The target is the PH (Pleckstrin Homology) domain-containing protein from Flavobacterium.

Target sequence: MKTHKSLYNITIAAIKRHAMHPETWLYSKIISTPEAEGFDLDSEELPVFLIESEVAKTLVTTRRIIETSIGNSKQTLITEIQSTDYGLFKGDINKPDLSDFKIITINNNSITFQFETGKASIGLIYAINTLRKLHKH

Starting nanobody, numbered sequentially along the chain: QVQLVESGGGLVQPGGSLRLSCVASGFTSDLAILNWFRQAPGKEREFVAGVLLFVGNPYYADSVKGRFTVSRDDAKNTVYLQMNSLKPEDTGVYYCKRYDFPTDRSLWGQGTQVTVSS

Folding the sequences together gives this model.
């Protein structure tokens, strides 16, 4: 099992290799230095990717995906992800700037999180897929 | 110069199978999403299944899970939709659509007709 710092370094490198003009993203941010504003992370847990909108904050960490909104919080451990479904992102001409993606857990439960459409979604997708691969080894 | 061409449609009895192909040409990157949609007469196009080309993850509409499978042959720049246990409600024109992240543009194929009737 890789350390949180190793998971962070490998995942950030994968995101940055494929990111397209991250300075232009509206809601999404690659976290280059650890910051966890408004999140209660474990002692070695490191944040990787943030999506912050007017309605919610969604954080991918080396361990989990967390989303907080007014009066609500939800999370899914990376190790519990069975599949991801970005089908809500349809790529239409009038696609919204924010949409939802769905995670199916190993217990066949469904949970949704916000994501920014367009180029920023590449960063999120690589963050999640890289972490999933690293956790399986 | 970029192009998507669907094929493999036809007439089939309920319970039968078909394999659709979407052949892509002129693309230089796999930073893209390929989705299958279908349109029954008098209805809106609806999502069926798709794949994130750059990471290989397939995903499906609830109505087709367990019956349809997306697969790829990268050497042929082709994405397949294997359709098993076909039902009359699967009837429609099937389209592949490719969303290209670098250009933020989508391209549709011309469609292929699938008819499931007894």
């Amino acid at each position: 099992m890789k350390t949180h710092k190793s998971l962070y370094n490998i995942t950030i490198a994968a995101i940055k290799r494929h990111a397209m003009h991250p300075e232009t993203w509206l809601y999404s941010k690659i976290i280059s230095t650890p910051e966890a504003e408004g999140f209660d992370l474990d002692s070695e847990e490191l944040p990787v990717f943030l999506i912050e909108s007017e309605v919610a904050k969604t954080l991918v960490t080396t361990r989990r995906i967390i989303e907080t909104s007014i009066g609500n919080s939800k999370q899914t451990l990376i190790t519990e992800i069975q599949s991801t479904d970005y089908g809500l992102f349809k790529g239409d001409i009038n696609k919204p700037d924010l949409s939802d993606f769905k995670i199916i857990t190993i217990n066949n439960n469904s949970i949704t999180f916000q994501f920014e459409t367009g180029k920023a979604s590449i960063g999120l997708i690589y963050a999640i897929n890289t972490l999933r691969k690293l956790h399986k080894h | 110069q970029v192009q998507l061409v669907e094929s493999g449609g036809g007439l089939v009895q309920p319970g039968g199978s078909l394999r659709l192909s979407c052949v892509a040409s002129g693309f230089t990157s796999d930073l893209a999403i390929l989705n299958w949609f279908r349109q029954a007469p008098g209805k809106e196009r609806e999502f069926v299944a798709g794949v994130l080309l750059f990471v290989g993850n397939p995903y499906y509409a609830d109505s087709v899970k367990g019956r349809f499978t997306v697969s790829r042959d990268d050497a042929k720049n082709t994405v397949y939709l294997q359709m098993n246990s076909l039902k009359p409600e699967d009837t429609g024109v099937y389209y592949c659509k490719r969303y290209d992240f670098p250009t933020d543009r989508s391209l549709w194929g011309q469609g292929t007709q699938v008819t499931v009737s007894s």

All structures and effects on binding described here come from computation, not from measurement.

## Mutant 1

F54->M + V55->S + S106->K gives a far poorer predicted binder, and the starting design stays. In the original CDR2, F54 and V55 lie against target I125 and Y126, with V55 also reaching N129, while S106 in CDR3 has no stable partner. The mutant cannot be placed reliably on the target. Weakened hydrophobic packing against this helix is a plausible cause, but the three changes cannot be separated.

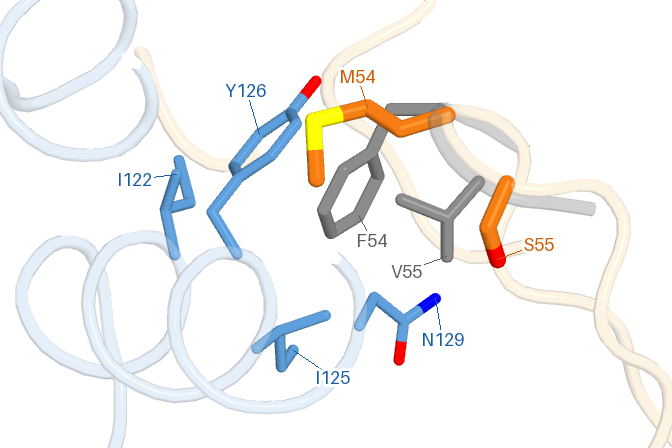
F54->M and V55->S, laid onto the earlier pose, near target I122, I125, Y126 and N129, with old side chains gray, new ones orange and target residues blue. Throughout, dashed lines are the polar contacts of just the one model drawn; the text follows the consensus of the predictions, so the two can differ.

## Mutant 2

With A32->G + P102->V + R105->E, the predicted effect is strongly negative, and the changes are dropped. Of the three binder residues, only P102 in CDR3 had a steady contact, with target M20. No dependable pose remains. Removing a proline and adding a glycine may loosen CDR3 and CDR1, and the charge reversal at 105 could also contribute.

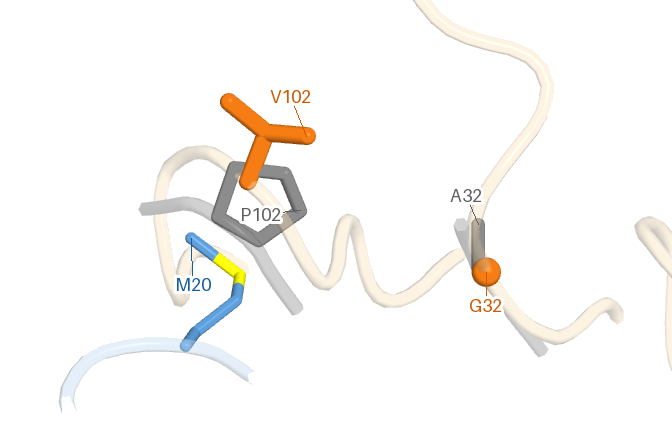
P102->V and A32->G, laid onto the earlier pose, with target M20.

## Mutant 3

L52->I makes the nanobody more likely to bind, by the model, and is carried forward. This CDR2 residue rests on target Y86 and I125 both before and after. The new contacts are elsewhere: binder L31 meets target M20, and binder N57 and S106 hydrogen-bond to target T84 and D92, respectively. Isoleucine keeps the hydrophobic character but branches closer to the backbone, which may seat the loops slightly differently.

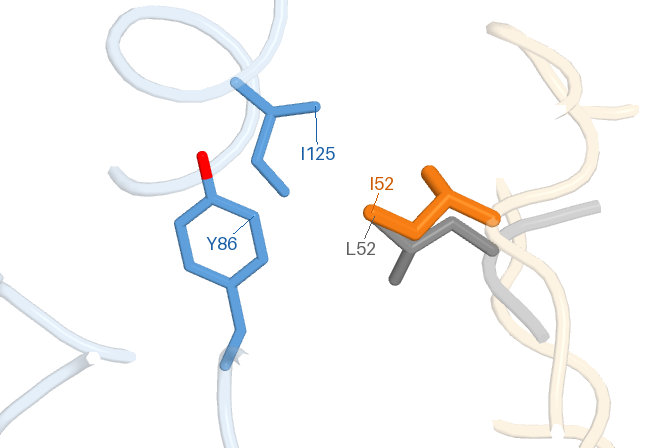
L52->I beside target Y86 and I125.

## Mutant 4

D104->Y yields a much poorer predicted binder than the best design so far and is not kept. The CDR3 aspartate formed a salt bridge with target K95, which a neutral tyrosine cannot replace, and the mutant has no well-defined pose. This version of the interface may depend on the charge pair, or may not accommodate the ring.

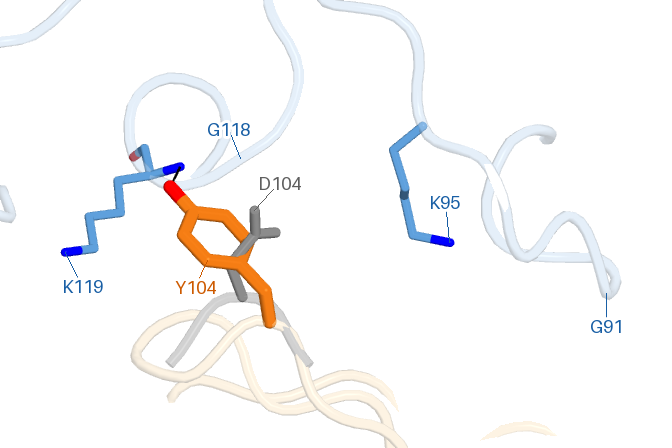
D104->Y with target G91, K95, G118 and K119.

## Mutant 5

The predicted effect of G56->D + D104->Y + R105->E is negative, so the L52->I design stands. Neither G56 in CDR2 nor R105 in CDR3 had a lasting target contact. The salt bridge from binder D104 to target K95 is again removed, and the pose is again uncertain. An acid at neighboring position 105 does not appear to stand in for it.

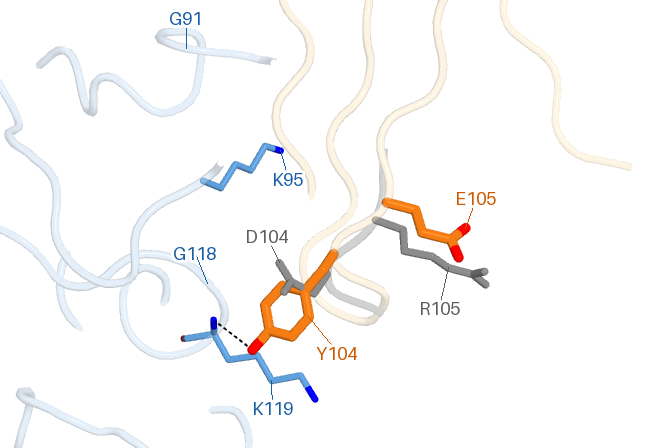
D104->Y and R105->E with target G91, K95, G118 and K119.

## Mutant 6

I33->Q + Y59->L + S106->G produces a better predicted binder and becomes the best design so far. In CDR1, Q33 lies against target L88, where I33 had no steady contact. In CDR2, L59 covers target T84 as well as D85, and in CDR3, G106 gives up the hydrogen bond to target D92.

Binder F37, Y99 and F101 gain contacts with target F89, K95 and Y86, respectively. Binder L31 and I52 lose target M20 and I125, and the salt bridge from binder K97 to target D92 disappears. Broader packing around target residues 84–89 may outweigh these losses, although no single change can be credited.

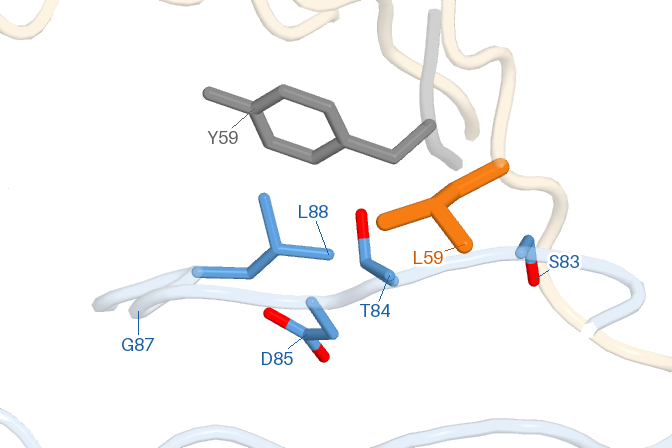
Y59->L with target S83, T84, D85, G87 and L88.

## Mutant 7

By the model, P58->Q + L59->Y + D104->Y is less likely to bind, and it is set aside. Binder position 58 only grazes target S83 with either residue, and Y59 keeps target D85 but not T84. Binder D104 had been hydrogen-bonded to the backbone of target G118, whereas Y104 lies against target F89, K95, P96 and T117 without that bond. Binder F37 and Y99 also lose target F89 and K95. The added packing may not repay these losses.

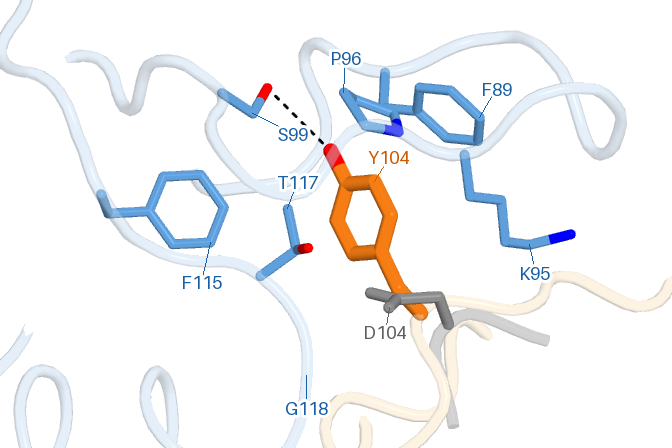
D104->Y with target F89, K95, P96, S99, F115, T117 and G118.

## Mutant 8

G56->D + L59->Y + D104->Y has a positive predicted effect, and all three changes are kept. Binder Y104 now lies against target K95, T117 and G118, and hydrogen-bonds to T117 and the G118 backbone. Binder D56 only brushes target N129 and R132, and Y59 again contacts just D85. Binder Q33 gains a hydrogen bond to the target G87 backbone, I52 regains target I125, and F37 moves from target F89 to L88, while Y99 loses target K95.

This mutant differs from mutant 7 only in having D56 and P58 in place of G56 and Q58. Tyrosine at 104 therefore seems to depend on its context, fitting well when it can both pack and hydrogen-bond.

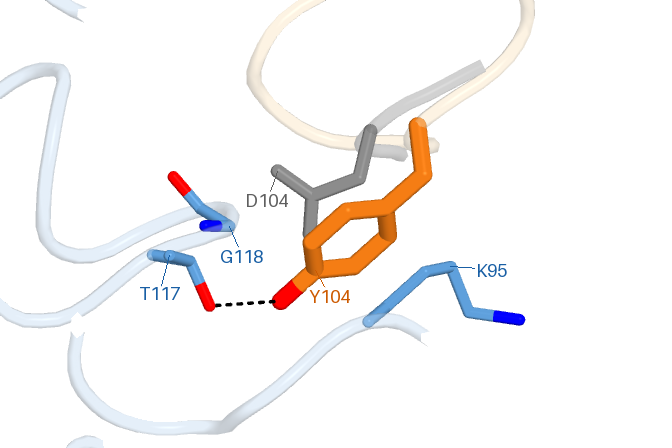
D104->Y with target K95, T117 and G118.

## Mutant 9

I52->F + Y99->F + Y104->I is far less likely to bind, by the model, and is discarded. Previously binder I52 sat on target Y86 and I125, Y99 on target F89, and Y104 by target T117 and G118. No reliable pose is found. Isoleucine cannot make the side-chain hydrogen bonds of Y104, and a ring at 52 may crowd its site; either could contribute.

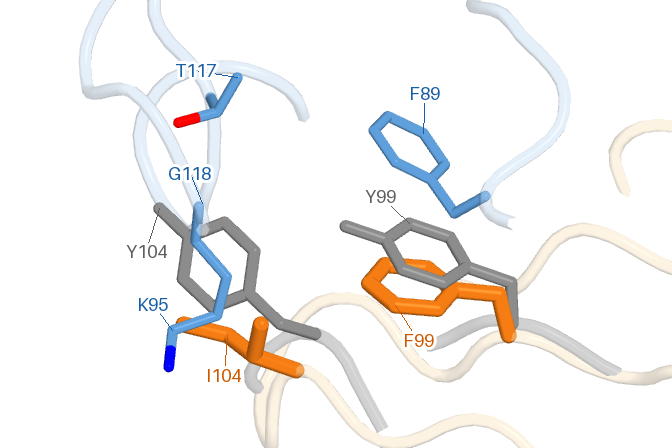
Y104->I and Y99->F, laid onto the earlier pose, with target F89, K95, T117 and G118.

## Mutant 10

For D56->K + F101->Y + P102->G, the predicted effect is large and negative, leaving mutant 8 in place. Binder F101 had packed against target Y86, I122 and I125, and P102 against target M20 and I122. The mutant's placement is uncertain. Possible causes are a hydroxyl in a hydrophobic patch, a more flexible CDR3, and a lysine at 56 close to the positive charge of target R132.

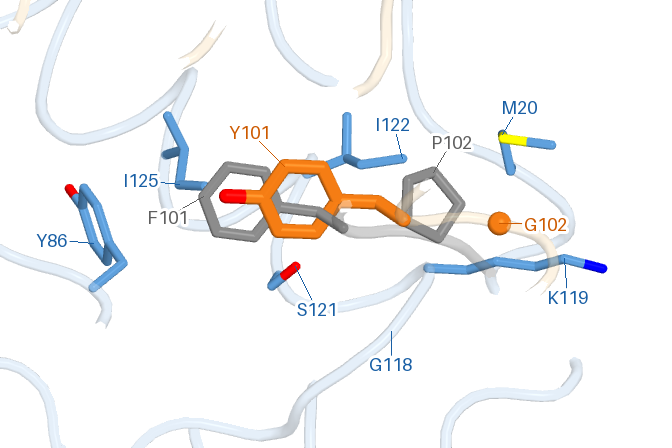
F101->Y and P102->G with target M20, Y86, G118, K119, S121, I122 and I125.

## Mutant 11

Y99->V results in a poorer predicted binder and is not retained. The CDR3 tyrosine rested on target F89, whereas valine contacts G87 and the nanobody shifts. Binder Q33 trades its hydrogen bond to target G87 for bonds to T84 and the Y86 backbone, while binder L31 and F37 lose target I122 and L88. The contact between the two aromatic rings probably helps hold the nanobody in register.

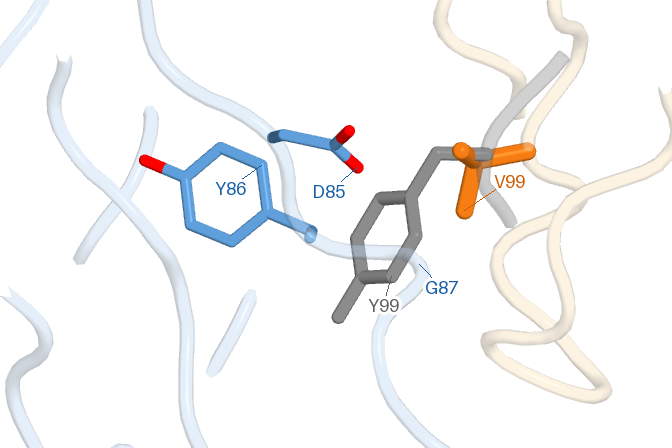
Y99->V, with the old binder laid onto the new pose, near target D85, Y86 and G87.

## Mutant 12

N35->W + F54->W + K97->G leaves the nanobody much less likely to bind, by the model, and none of it is kept. Binder N35 in CDR1 lay at the edge of target L88, F54 covered target I122, I125 and Y126, and K97 in CDR3 hydrogen-bonded to the target F89 backbone. The mutant has no trustworthy pose. Two tryptophans may be too bulky here, and glycine removes the lysine side chain altogether.

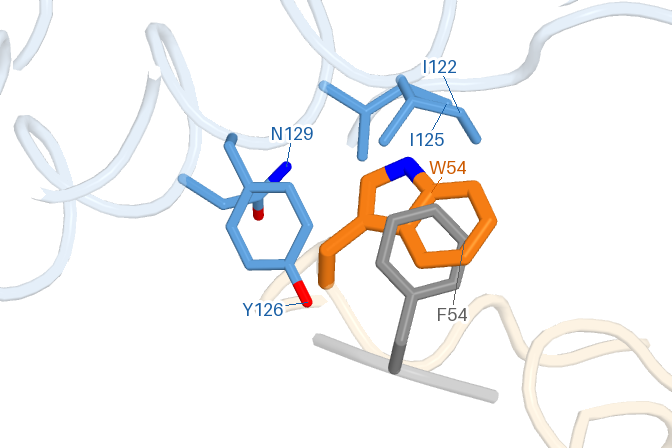
F54->W, laid onto the earlier pose, with target I122, I125, Y126 and N129.

## Mutant 13

The single change P58->Q gives a better predicted binder, the new best design so far. Proline made only marginal contact with target S83, whereas Q58 hydrogen-bonds to it through the binder's backbone. Replacing proline frees a backbone NH and relaxes the local geometry, which may allow this bond. The same change formed no such bond in mutant 7, so its benefit appears to depend on the surrounding residues.

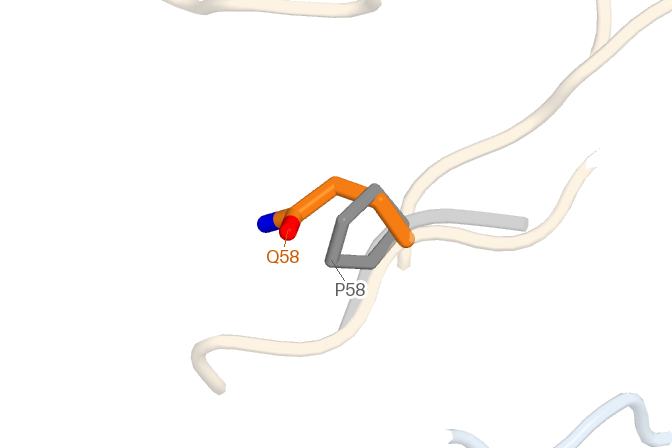
P58->Q, with no target residue near enough to be drawn.

## Mutant 14

A sharply negative predicted effect follows from F54->Q + K97->Q + F101->I, and mutant 13 is retained. Binder F54 and F101 had together covered target Y86, I122, I125 and Y126. Now Q54 scarcely reaches Y126, and I101 contacts F89 instead. Binder Q97 loses the bond to the target F89 backbone and only skims K90 and G91.

The pose shifts, with binder Q33, N35 and I52 gathering on target F89, while I52 leaves target I125 and N57 loses target T84 and R132. Removing both phenylalanines probably releases the nanobody from the helix.

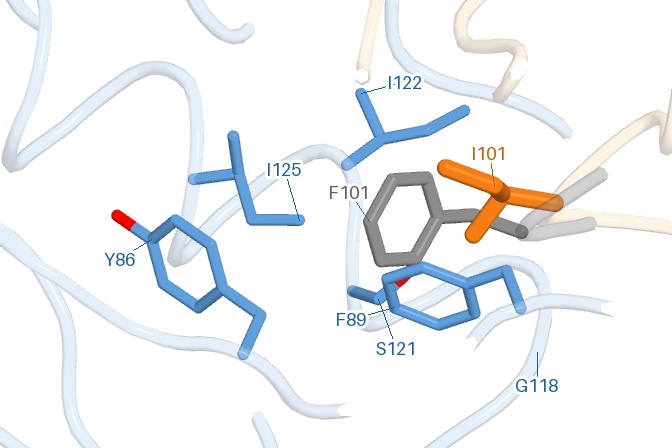
F101->I with target Y86, F89, G118, S121, I122 and I125.

## Mutant 15

With N35->A, the nanobody is a poorer predicted binder, so the asparagine stays. It had only light contact with target G87 and L88, and alanine actually packs against L88. The contacts do not explain this result.

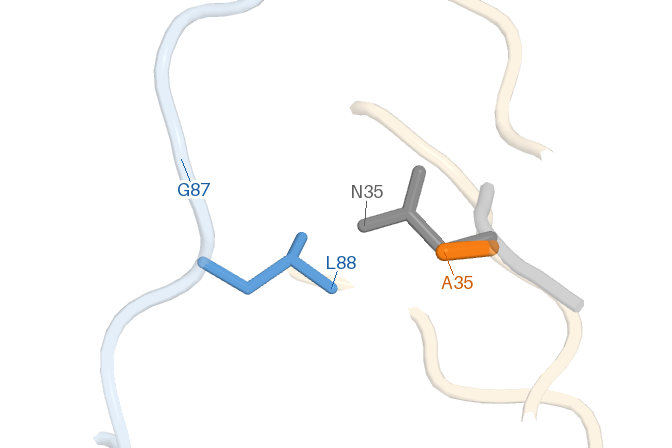
N35->A beside target G87 and L88.

## Mutant 16

The model rates I52->S + N57->Q + Y104->W as far less likely to bind, and the changes are dropped. Binder N57 in CDR2 had packed against target S83 and T84 and hydrogen-bonded to T84 and R132. No convincing pose survives. The longer glutamine may disturb this network, serine offers little to the hydrophobic site at target Y86 and I125, and tryptophan lacks the hydroxyl of binder Y104. Their individual effects are unresolved.

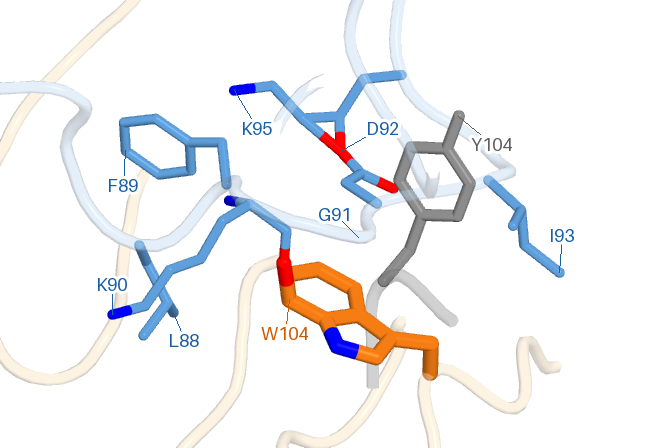
Y104->W with target L88, F89, K90, G91, D92, I93 and K95.

## Mutant 17

Q33->F + D56->S + F101->A makes a much poorer predicted binder and is not carried forward. Binder Q33 had hydrogen-bonded to the target G87 backbone, D56 lay loosely by target N129 and R132, and F101 spanned target Y86, I122 and I125. The new pose is unreliable. Loss of the amide at 33 and of the ring at 101 are both plausible causes.

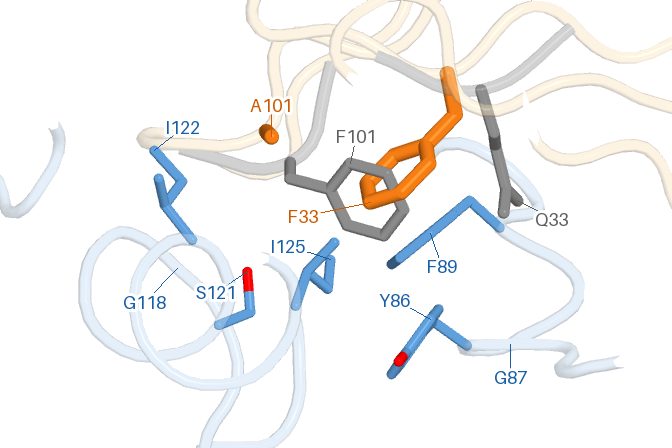
F101->A and Q33->F with target Y86, G87, F89, G118, S121, I122 and I125.

## Mutant 18

The predicted effect of Y104->V is negative, and the tyrosine is kept. Valine still contacts target K95 and T117 and adds F89, but the hydrogen bonds to T117 and the G118 backbone are gone. Binder I52 and V55 also lose target I125 and Y126. Packing alone seems insufficient at this position.

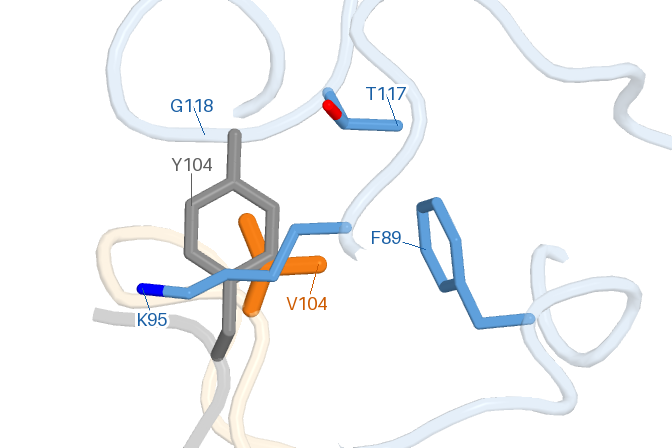
Y104->V with target F89, K95, T117 and G118.

## Final design

Mutant 13 is the best overall, a far better predicted binder than the start, with a confidently modelled interface. It carries I33->Q + L52->I + G56->D + P58->Q + D104->Y + S106->G, with position 59 back at its original tyrosine.

Final sequence: QVQLVESGGGLVQPGGSLRLSCVASGFTSDLAQLNWFRQAPGKEREFVAGVILFVDNQYYADSVKGRFTVSRDDAKNTVYLQMNSLKPEDTGVYYCKRYDFPTYRGLWGQGTQVTVSS

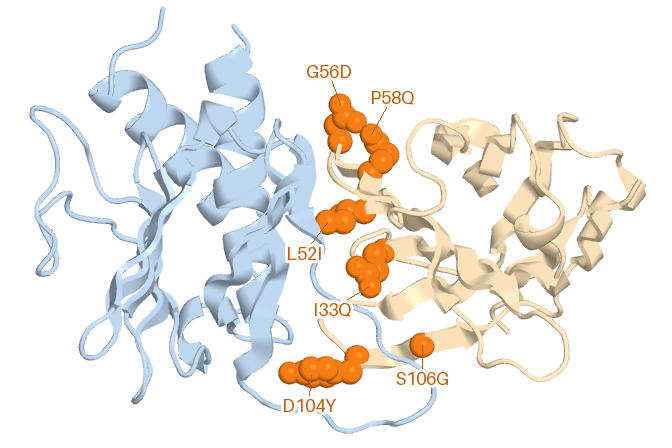
The whole final complex, with the target pale blue, the binder pale orange and side chains that differ from the start as orange spheres.

## What the target wants

The predictions favor hydrophobic coverage of target Y86 and the helix face bearing I122, I125 and Y126. Binder I52, F54, V55 and F101 supply it, with L31 and P102 extending it to target M20. At target L88 and F89, the favored partners are aromatic: framework F37 and F47 on the leucine, and binder Y99 on the phenylalanine.

Around this core, the predictions favor hydrogen bonds, many of them to the target's backbone. Binder Q33 pairs with target G87, K97 with F89, and N57 with T84 and R132, and a non-proline backbone at binder position 58 can engage target S83. Tyrosine suits position 104 when it bonds to target T117 and G118, although it lowers predicted binding in earlier backgrounds.

The clearest changes to avoid in this design are valine at binder positions 99 or 104 and alanine at 35, each unfavorable on its own. Every mutant that replaces binder F54, F101 or P102 is also a far poorer predicted binder, but those changes always come with others, so the case for each residue is less direct.